Tuning a minibinder against ClpS

The starting design is a 66-residue minibinder with three helices. It sets its first and third helices against the target, the ATP-dependent Clp protease adapter protein ClpS, while its tail reaches into a neighbouring target loop.

Target sequence: MPSVVPQERQQVTRKHYPNYKVIVLNDDFNTFQHVAACLMKYIPNMTSDRAWELTNQVHYEGQAIVWVGPQEQAELYHEQLLRAGLTMAPLEPE

Starting design: GSEEEMERVERLLEMSIRIAKRRGKDHPEAIRRLEELRRELRASGGKNAREILEKAMEIMTEHFRV

Structure prediction before any mutation:
Amino acid sequence: MPSVVPQERQQVTRKHYPNYKVIVLNDDFNTFQHVAACLMKYIPNMTSDRAWELTNQVHYEGQAIVWVGPQEQAELYHEQLLRAGLTMAPLEPE
Amino acid sequence: GSEEEMERVERLLEMSIRIAKRRGKDHPEAIRRLEELRRELRASGGKNAREILEKAMEIMTEHFRV
């Protein structure tokens, strides 16, 4: 389940705690196996079933959100996946 | 249980088959192999679901890029 934004309807002064989405994009050079393996390696609590589901989604929909949470962790996972050769969208606040 | 795992793997196979069919004229063997895996999953009642998933992903890796 994705992280929940803690606010009900408004965030008038809460910019120091936004969650960030880590988003993998499709590409023409990574294999399905490499993408799934990277997700299992770097994203916490990533099962093989979920990794393959997300990898199919990346291909079929062009992108998938692979993690949502605090900015520091999102930056780390984003960088690790980039270094592993995945094509990544820029980090987005949720 | 094994019913829940079978359902997850079946959904994953269905998405893989959709991917293969979208590109299908270039990859008819991928479609055939994935559909055979779906039949095996259903016939076994999910008993070898993990192995079927692994084979499906080998097929996707052989035929497509992300």
């Amino acid at each position: 389940m994705p992280s929940v934004v803690p606010q009900e309807r408004q965030q008038v002064t809460r910019k120091h705690y936004p969650n960030y989405k880590v988003i993998v994009l499709n590409d023409d050079f990574n294999t399905f196996q490499h993408v799934a393996a990277c997700l299992m390696k770097y994203i916490p609590n990533m099962t093989s079933d979920r990794a393959w589901e997300l990898t199919n989604q990346v291909h079929y929909e062009g992108q998938a959100i692979v993690w949502v949470g605090p900015q520091e962790q999102a930056e780390l996972y984003h960088e690790q996946l980039l270094r592993a050769g995945l094509t990544m969208a820029p980090l987005e606040p949720e | 249980g094994s019913e829940e795992e079978m359902e997850r793997v079946e959904r994953l196979l269905e998405m893989s088959i959709r991917i293969a069919k979208r590109r299908g004229k270039d990859h008819p063997e991928a479609i055939r192999r994935l559909e055979e895996l779906r039949r095996e999953l259903r016939a076994s009642g999910g008993k070898n679901a993990r192995e079927i998933l692994e084979k499906a992903m080998e097929i996707m890796t052989e035929h497509f890029r992300v």

Every structure and outcome here is a model's prediction, untested in the laboratory. On the binder, Arg8 and Arg50 form salt bridges with target Asp49, Ile19 lies against target Asn56, His59 and Tyr60, and Met60 and Phe64 cover target Phe32. The tail's backbone hydrogen-bonds to target Asn30 and His59. Each binder mutant is made from, and compared with, the parent sequence, meaning the best design so far.

What happens with alanine in place of both Pro28 and Met57?

Prediction: The mutant is expected to bind much more weakly. Met57 rests on target Trp52 in the parent, while Pro28, in helix 2, has no lasting target contact. The mutant cannot be placed reliably on ClpS, so contacts do not reveal which mutation is responsible.

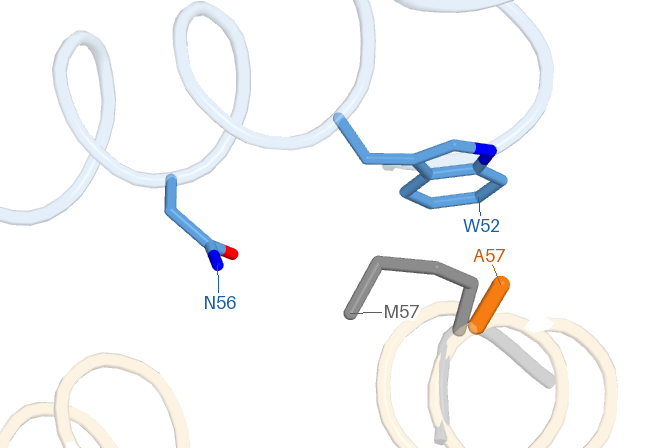
Alanine in place of Met57, overlaid on the parent's pose, with the old side chain gray, the new one orange, and target Trp52 and Asn56 blue. Only one of the repeated predictions is pictured each time, with dashes for its possible hydrogen bonds; the discussion ignores those that don't recur across predictions.

How about aspartate in place of Arg8 and histidine in place of Leu12?

Prediction: Far weaker binding is predicted. In helix 1 of the parent, Arg8 pairs with target Asp49 and Leu12 leans on target Glu53. No dependable binding arrangement emerges for the mutant, perhaps because it brings a negative charge toward an acidic patch while giving up a hydrophobic side chain.

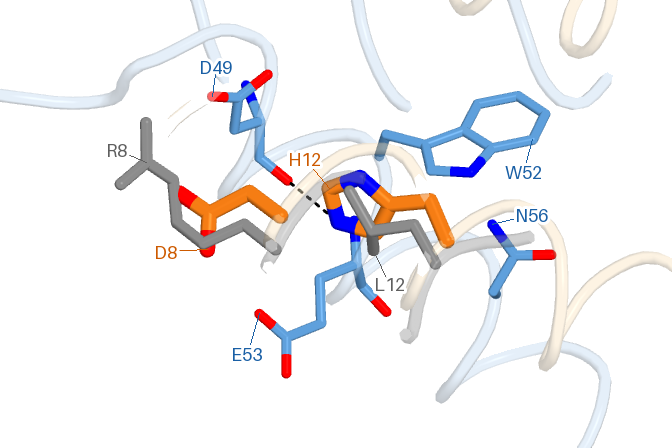
Aspartate in place of Arg8 and histidine in place of Leu12, with target Asp49 and Glu53.

What comes of asparagine in place of Arg8, histidine in place of Met60 and isoleucine in place of Thr61?

Prediction: This mutant is predicted to bind much more weakly, and its position is uncertain. The mutations remove the charge facing target Asp49 and put a more polar group by target Phe32. They also replace the threonine that fits against target Thr31 and Gln33 and hydrogen-bonds to the latter's backbone. Any of these could matter.

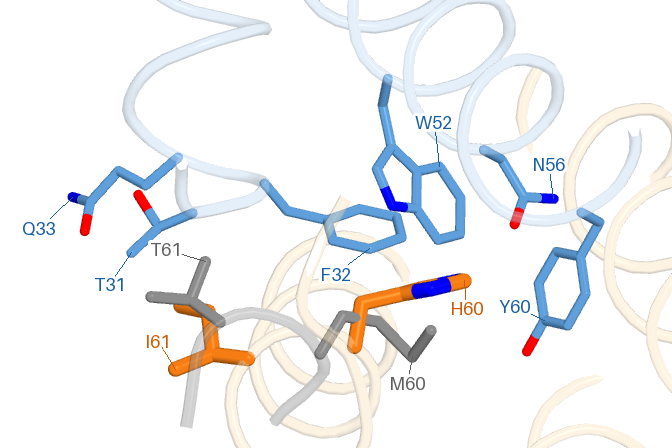
Histidine in place of Met60 and isoleucine in place of Thr61, with target Thr31, Phe32 and Gln33.

And tyrosine in place of both Arg22 and Arg50?

Prediction: The pair is modelled to bind more weakly. Position 22 loses its contact with target Tyr60. Arg50 offered a hydrogen bond to target Ser48 and a salt bridge to Asp49, whereas the uncharged tyrosine only grazes that serine. Further along helix 3, the binder's Thr61 also stops packing against target Gln33.

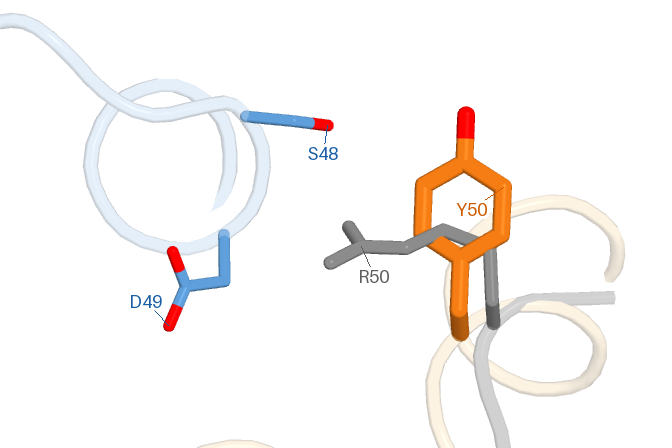
Tyrosine in place of Arg50, with target Ser48 and Asp49.

What about isoleucine in place of Leu12 and phenylalanine in place of Leu53?

Prediction: The mutant is predicted to bind more tightly. Ile12 keeps the contact with target Glu53, adds Asp49, and hydrogen-bonds through its backbone to target Asn56. Across in helix 3, Leu53 reached only target Asp49, but the broader phenylalanine ring also covers Ser48 and Trp52. Fuller packing along this target helix probably explains the gain, and both mutations enter the parent sequence.

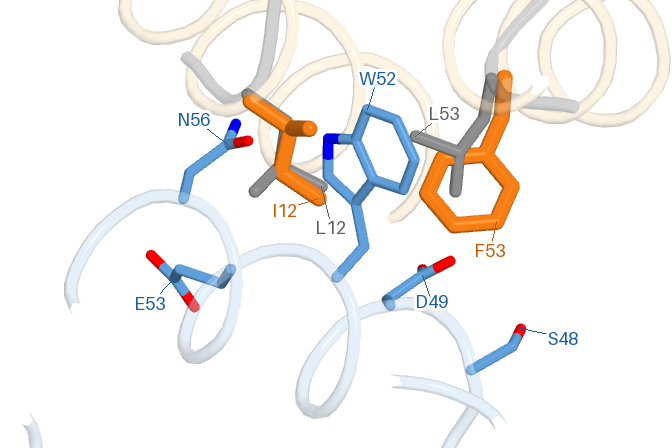
Isoleucine in place of Leu12 and phenylalanine in place of Leu53, with target Ser48, Asp49, Trp52 and Glu53.

What follows from lysine in place of Phe53 and glycine in place of Met60?

Prediction: Computed binding is far weaker, with no trustworthy placement. The ring against target Trp52 and the side chain against target Phe32 disappear together. Glycine also tends to destabilize helices, which may compound the loss of hydrophobic surface.

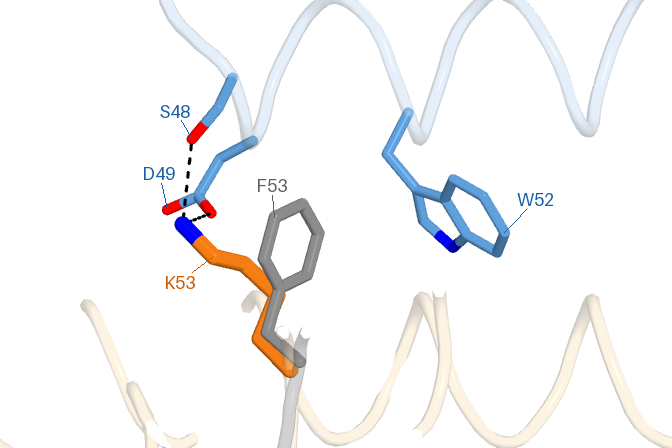
Lysine in place of Phe53, with target Ser48, Asp49 and Trp52.

How does the design fare with arginine in place of Glu7 and leucine in place of Met15?

Prediction: It is expected to bind more weakly. Leucine meets target Asn56 and Tyr60 just as methionine did, and position 7, earlier in helix 1, holds no stable contact in either form. The contacts leave this decline unexplained.

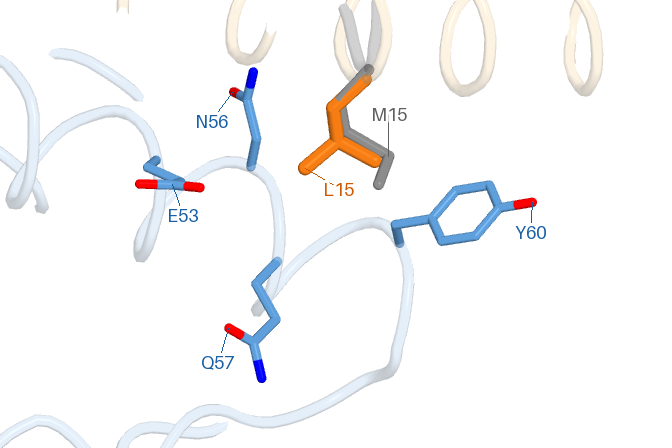
Leucine in place of Met15, with target Asn56 and Tyr60.

What if phenylalanine stands in place of Ala56, Met57 and Thr61?

Prediction: The model has this mutant binding much more weakly and cannot settle where it sits. In the parent, Ala56 has no regular target partner, Met57 meets target Trp52, and Thr61 bonds to the backbone of target Gln33. So many bulky rings on helix 3 may crowd the interface or the binder's own core.

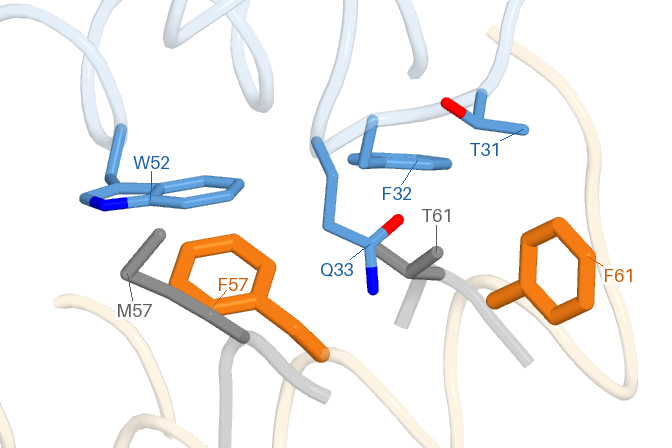
Phenylalanine in place of Met57 and Thr61, with target Thr31, Phe32, Gln33 and Trp52.

What about valine in place of Arg22, phenylalanine in place of Met60 and isoleucine in place of Phe64?

Prediction: Binding is predicted to weaken sharply, leaving the mutant's contacts uncertain. The parent's Arg22 lies along target Tyr60 and hydrogen-bonds to its backbone, a bond valine's side chain cannot make. Positions 60 and 64, which cover target Phe32, stay hydrophobic but change shape, so they may fit it less well.

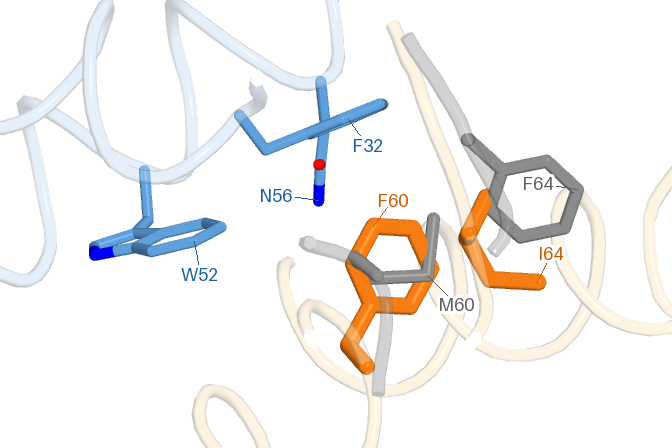
Phenylalanine in place of Met60 and isoleucine in place of Phe64, with target Phe32, Trp52 and Asn56.

And methionine in place of both Arg22 and Ala56, with leucine in place of Thr61?

Prediction: This combination is computed to bind far more weakly, without a reliable docking position. Nonpolar side chains replace the residues that hydrogen-bond to the target backbone at Tyr60 and Gln33. Losing those bonds is a plausible cause, though extra bulk at binder position 56 could contribute.

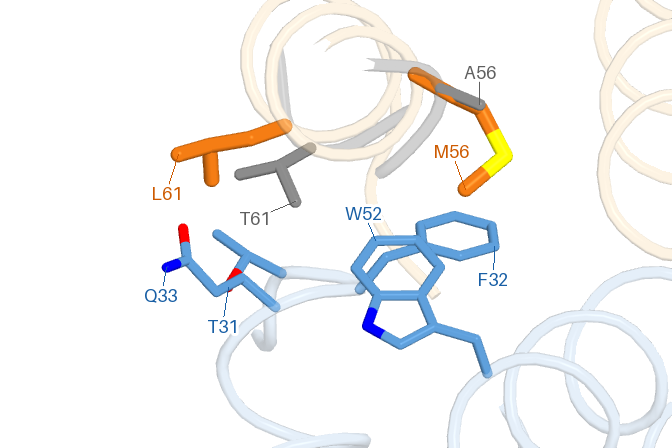
Methionine in place of Ala56 and leucine in place of Thr61, with target Thr31, Gln33 and Trp52.

What happens with alanine in place of Arg18 and leucine in place of Ile31?

Prediction: Tighter binding is expected. Ala18 still touches target Tyr60, suggesting that the long, charged arginine is dispensable at this spot in helix 1. Position 31, in helix 2, has no persistent target contact before or after. The contacts show no clear source for the gain, and both mutations join the parent sequence.

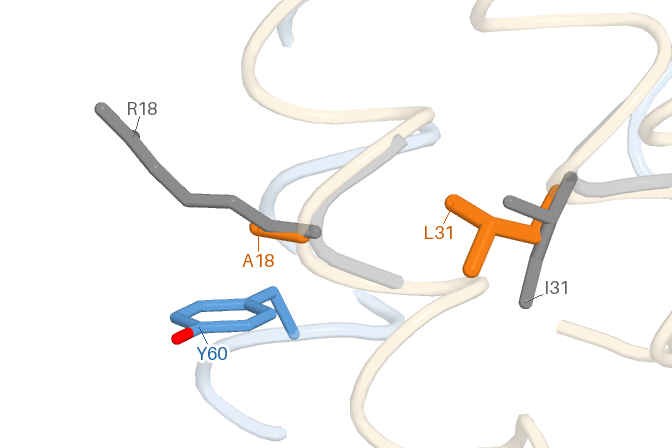
Alanine in place of Arg18 and leucine in place of Ile31, with target Tyr60.

What comes of alanine in place of Met15, glutamine in place of Ser16 and arginine in place of Lys47?

Prediction: The mutant is predicted to bind much more weakly. Ala15 retains contact with target Asn56 but no longer reaches Tyr60. Gln16 rests against target Asn56 without serine's hydrogen bond, and position 47 stays off the interface. Reduced cover for the target's tyrosine may be the cost, although the mutations are not tested separately.

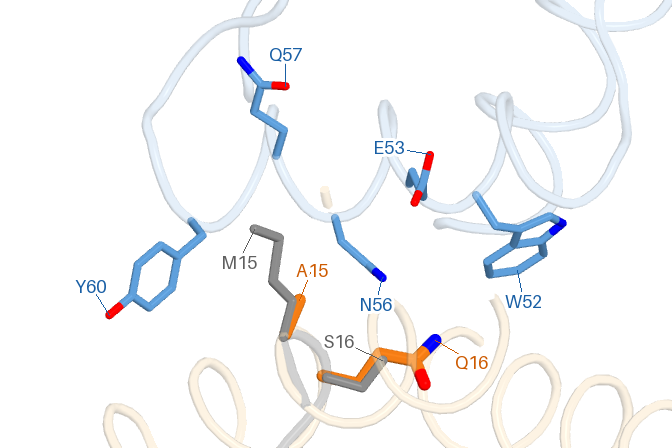
Alanine in place of Met15 and glutamine in place of Ser16, with target Asn56 and Tyr60.

How about alanine in place of Glu3 and phenylalanine in place of Met6?

Prediction: Modelled binding is essentially unchanged. Both positions lie early in helix 1, and neither engages ClpS consistently with its old or new side chain. The parent sequence stays as it is.

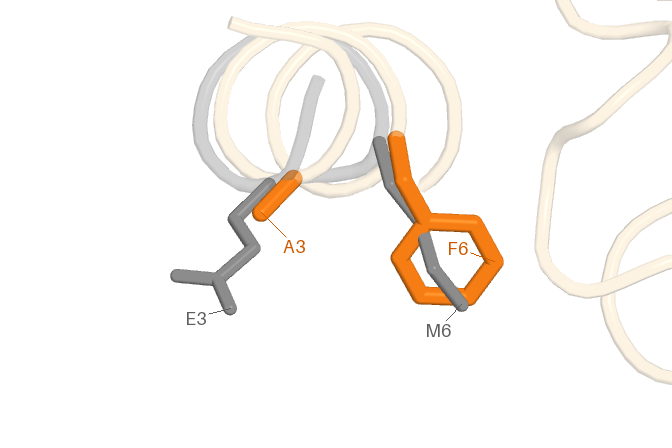
Alanine in place of Glu3 and phenylalanine in place of Met6, with no target residue near enough to show.

What about lysine in place of Arg23 and tryptophan in place of Arg50?

Prediction: The result is expected to bind far more weakly. Lysine, like arginine, merely brushes target His59. Tryptophan gives up the salt bridge to target Asp49 for a glancing contact with Ser48. Together with the earlier tyrosine mutant, this suggests that a ring is a poor substitute for positive charge at position 50.

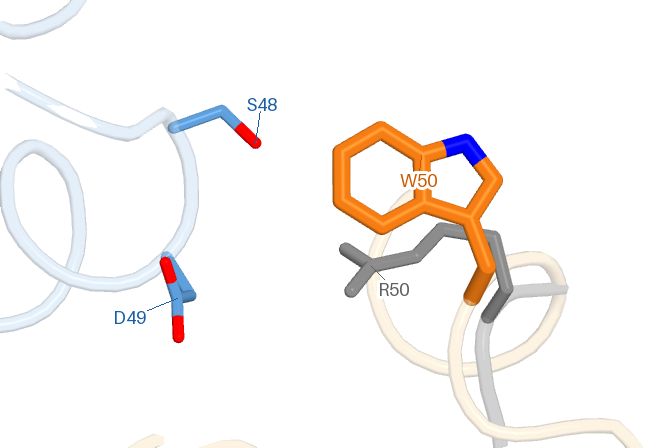
Tryptophan in place of Arg50, with target Ser48 and Asp49.

What follows from serine in place of Gly1, glutamine in place of Ser16 and alanine in place of Met57?

Prediction: This mutant is predicted to bind more tightly, and it becomes the parent sequence. Ala57 still contacts target Trp52, Ser1 has no steady partner, and Gln16 only skims target Trp52 and Asn56. The hydrogen bonds to that asparagine from Ser16 and the Ile12 backbone are lost, so the contacts do not explain the gain. Gln16 and Ala57 each appeared earlier in mutants with much weaker predicted binding, which shows the risk of judging a mutation by its group.

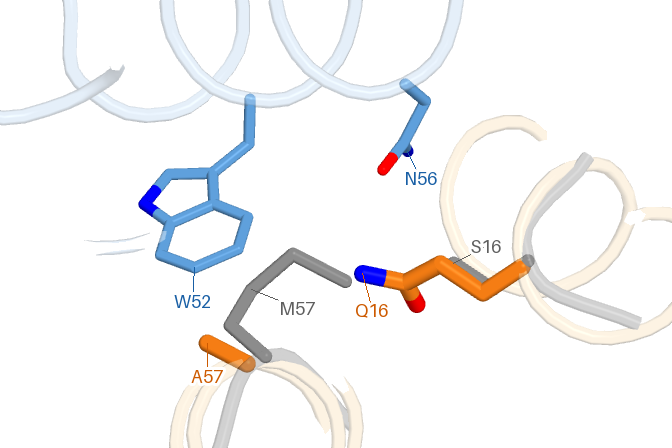
Glutamine in place of Ser16 and alanine in place of Met57, with target Trp52 and Asn56.

What happens with histidine in place of Ile12, methionine in place of Ile19 and threonine in place of Arg65?

Prediction: Much weaker binding is computed, with no well-defined placement. In the parent, Ile12 lies against target Asp49 and Glu53, Ile19 nestles among target Phe32, Asn56, His59 and Tyr60, and Arg65 runs along target Asp28, Phe29 and Thr31. A polar ring, a more flexible chain and a shorter one, respectively, could each loosen the fit.

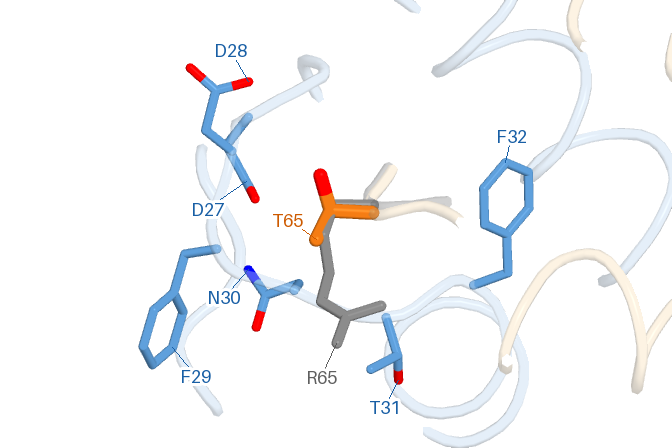
Threonine in place of Arg65, with the target stretch from Asp27 to Phe32.

The best design overall carries Ser1, Ile12, Gln16, Ala18, Leu31, Phe53 and Ala57. It is predicted to bind far more tightly than the start, with a confidently modelled interface.

Final design: SSEEEMERVERILEMQIAIAKRRGKDHPEALRRLEELRRELRASGGKNAREIFEKAAEIMTEHFRV

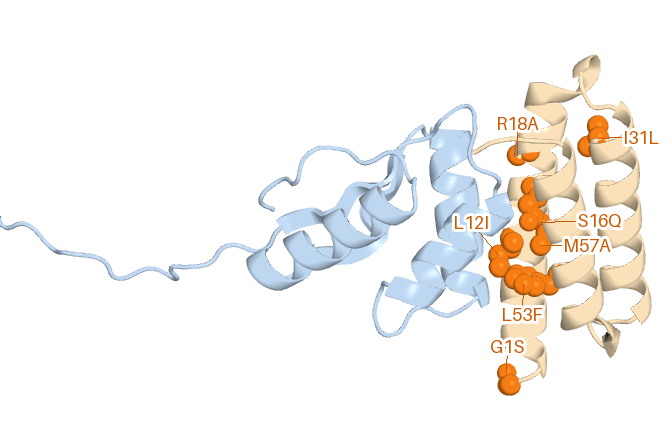
The final complex, with ClpS pale blue, the binder pale orange and the side chains that differ from the start as orange spheres.

So what does ClpS want from a binder? The predictions favor positive charge facing its acidic helix, where binder Arg8 and Arg50 pair with target Asp49, and Arg11 with target Glu53. They also favor fitted hydrophobic side chains: isoleucine at 12, phenylalanine at 53 against target Trp52, Met15 and Ile19 by target Tyr60, and Met60 and Phe64 over target Phe32. Alanine is enough at 18 and 57 in this design. Hydrogen bonds from the binder's Arg22, Thr61 and the backbone of Arg65 and Val66 complete the interface.

Since the mutations come in groups, advice on any one position is an inference. Still, the predictions argue against removing the charge at binder positions 8 or 50, placing histidine at 12, adding bulk at 56, replacing Met15 or Met60, and trading Arg22 or Thr61 for a hydrophobic side chain.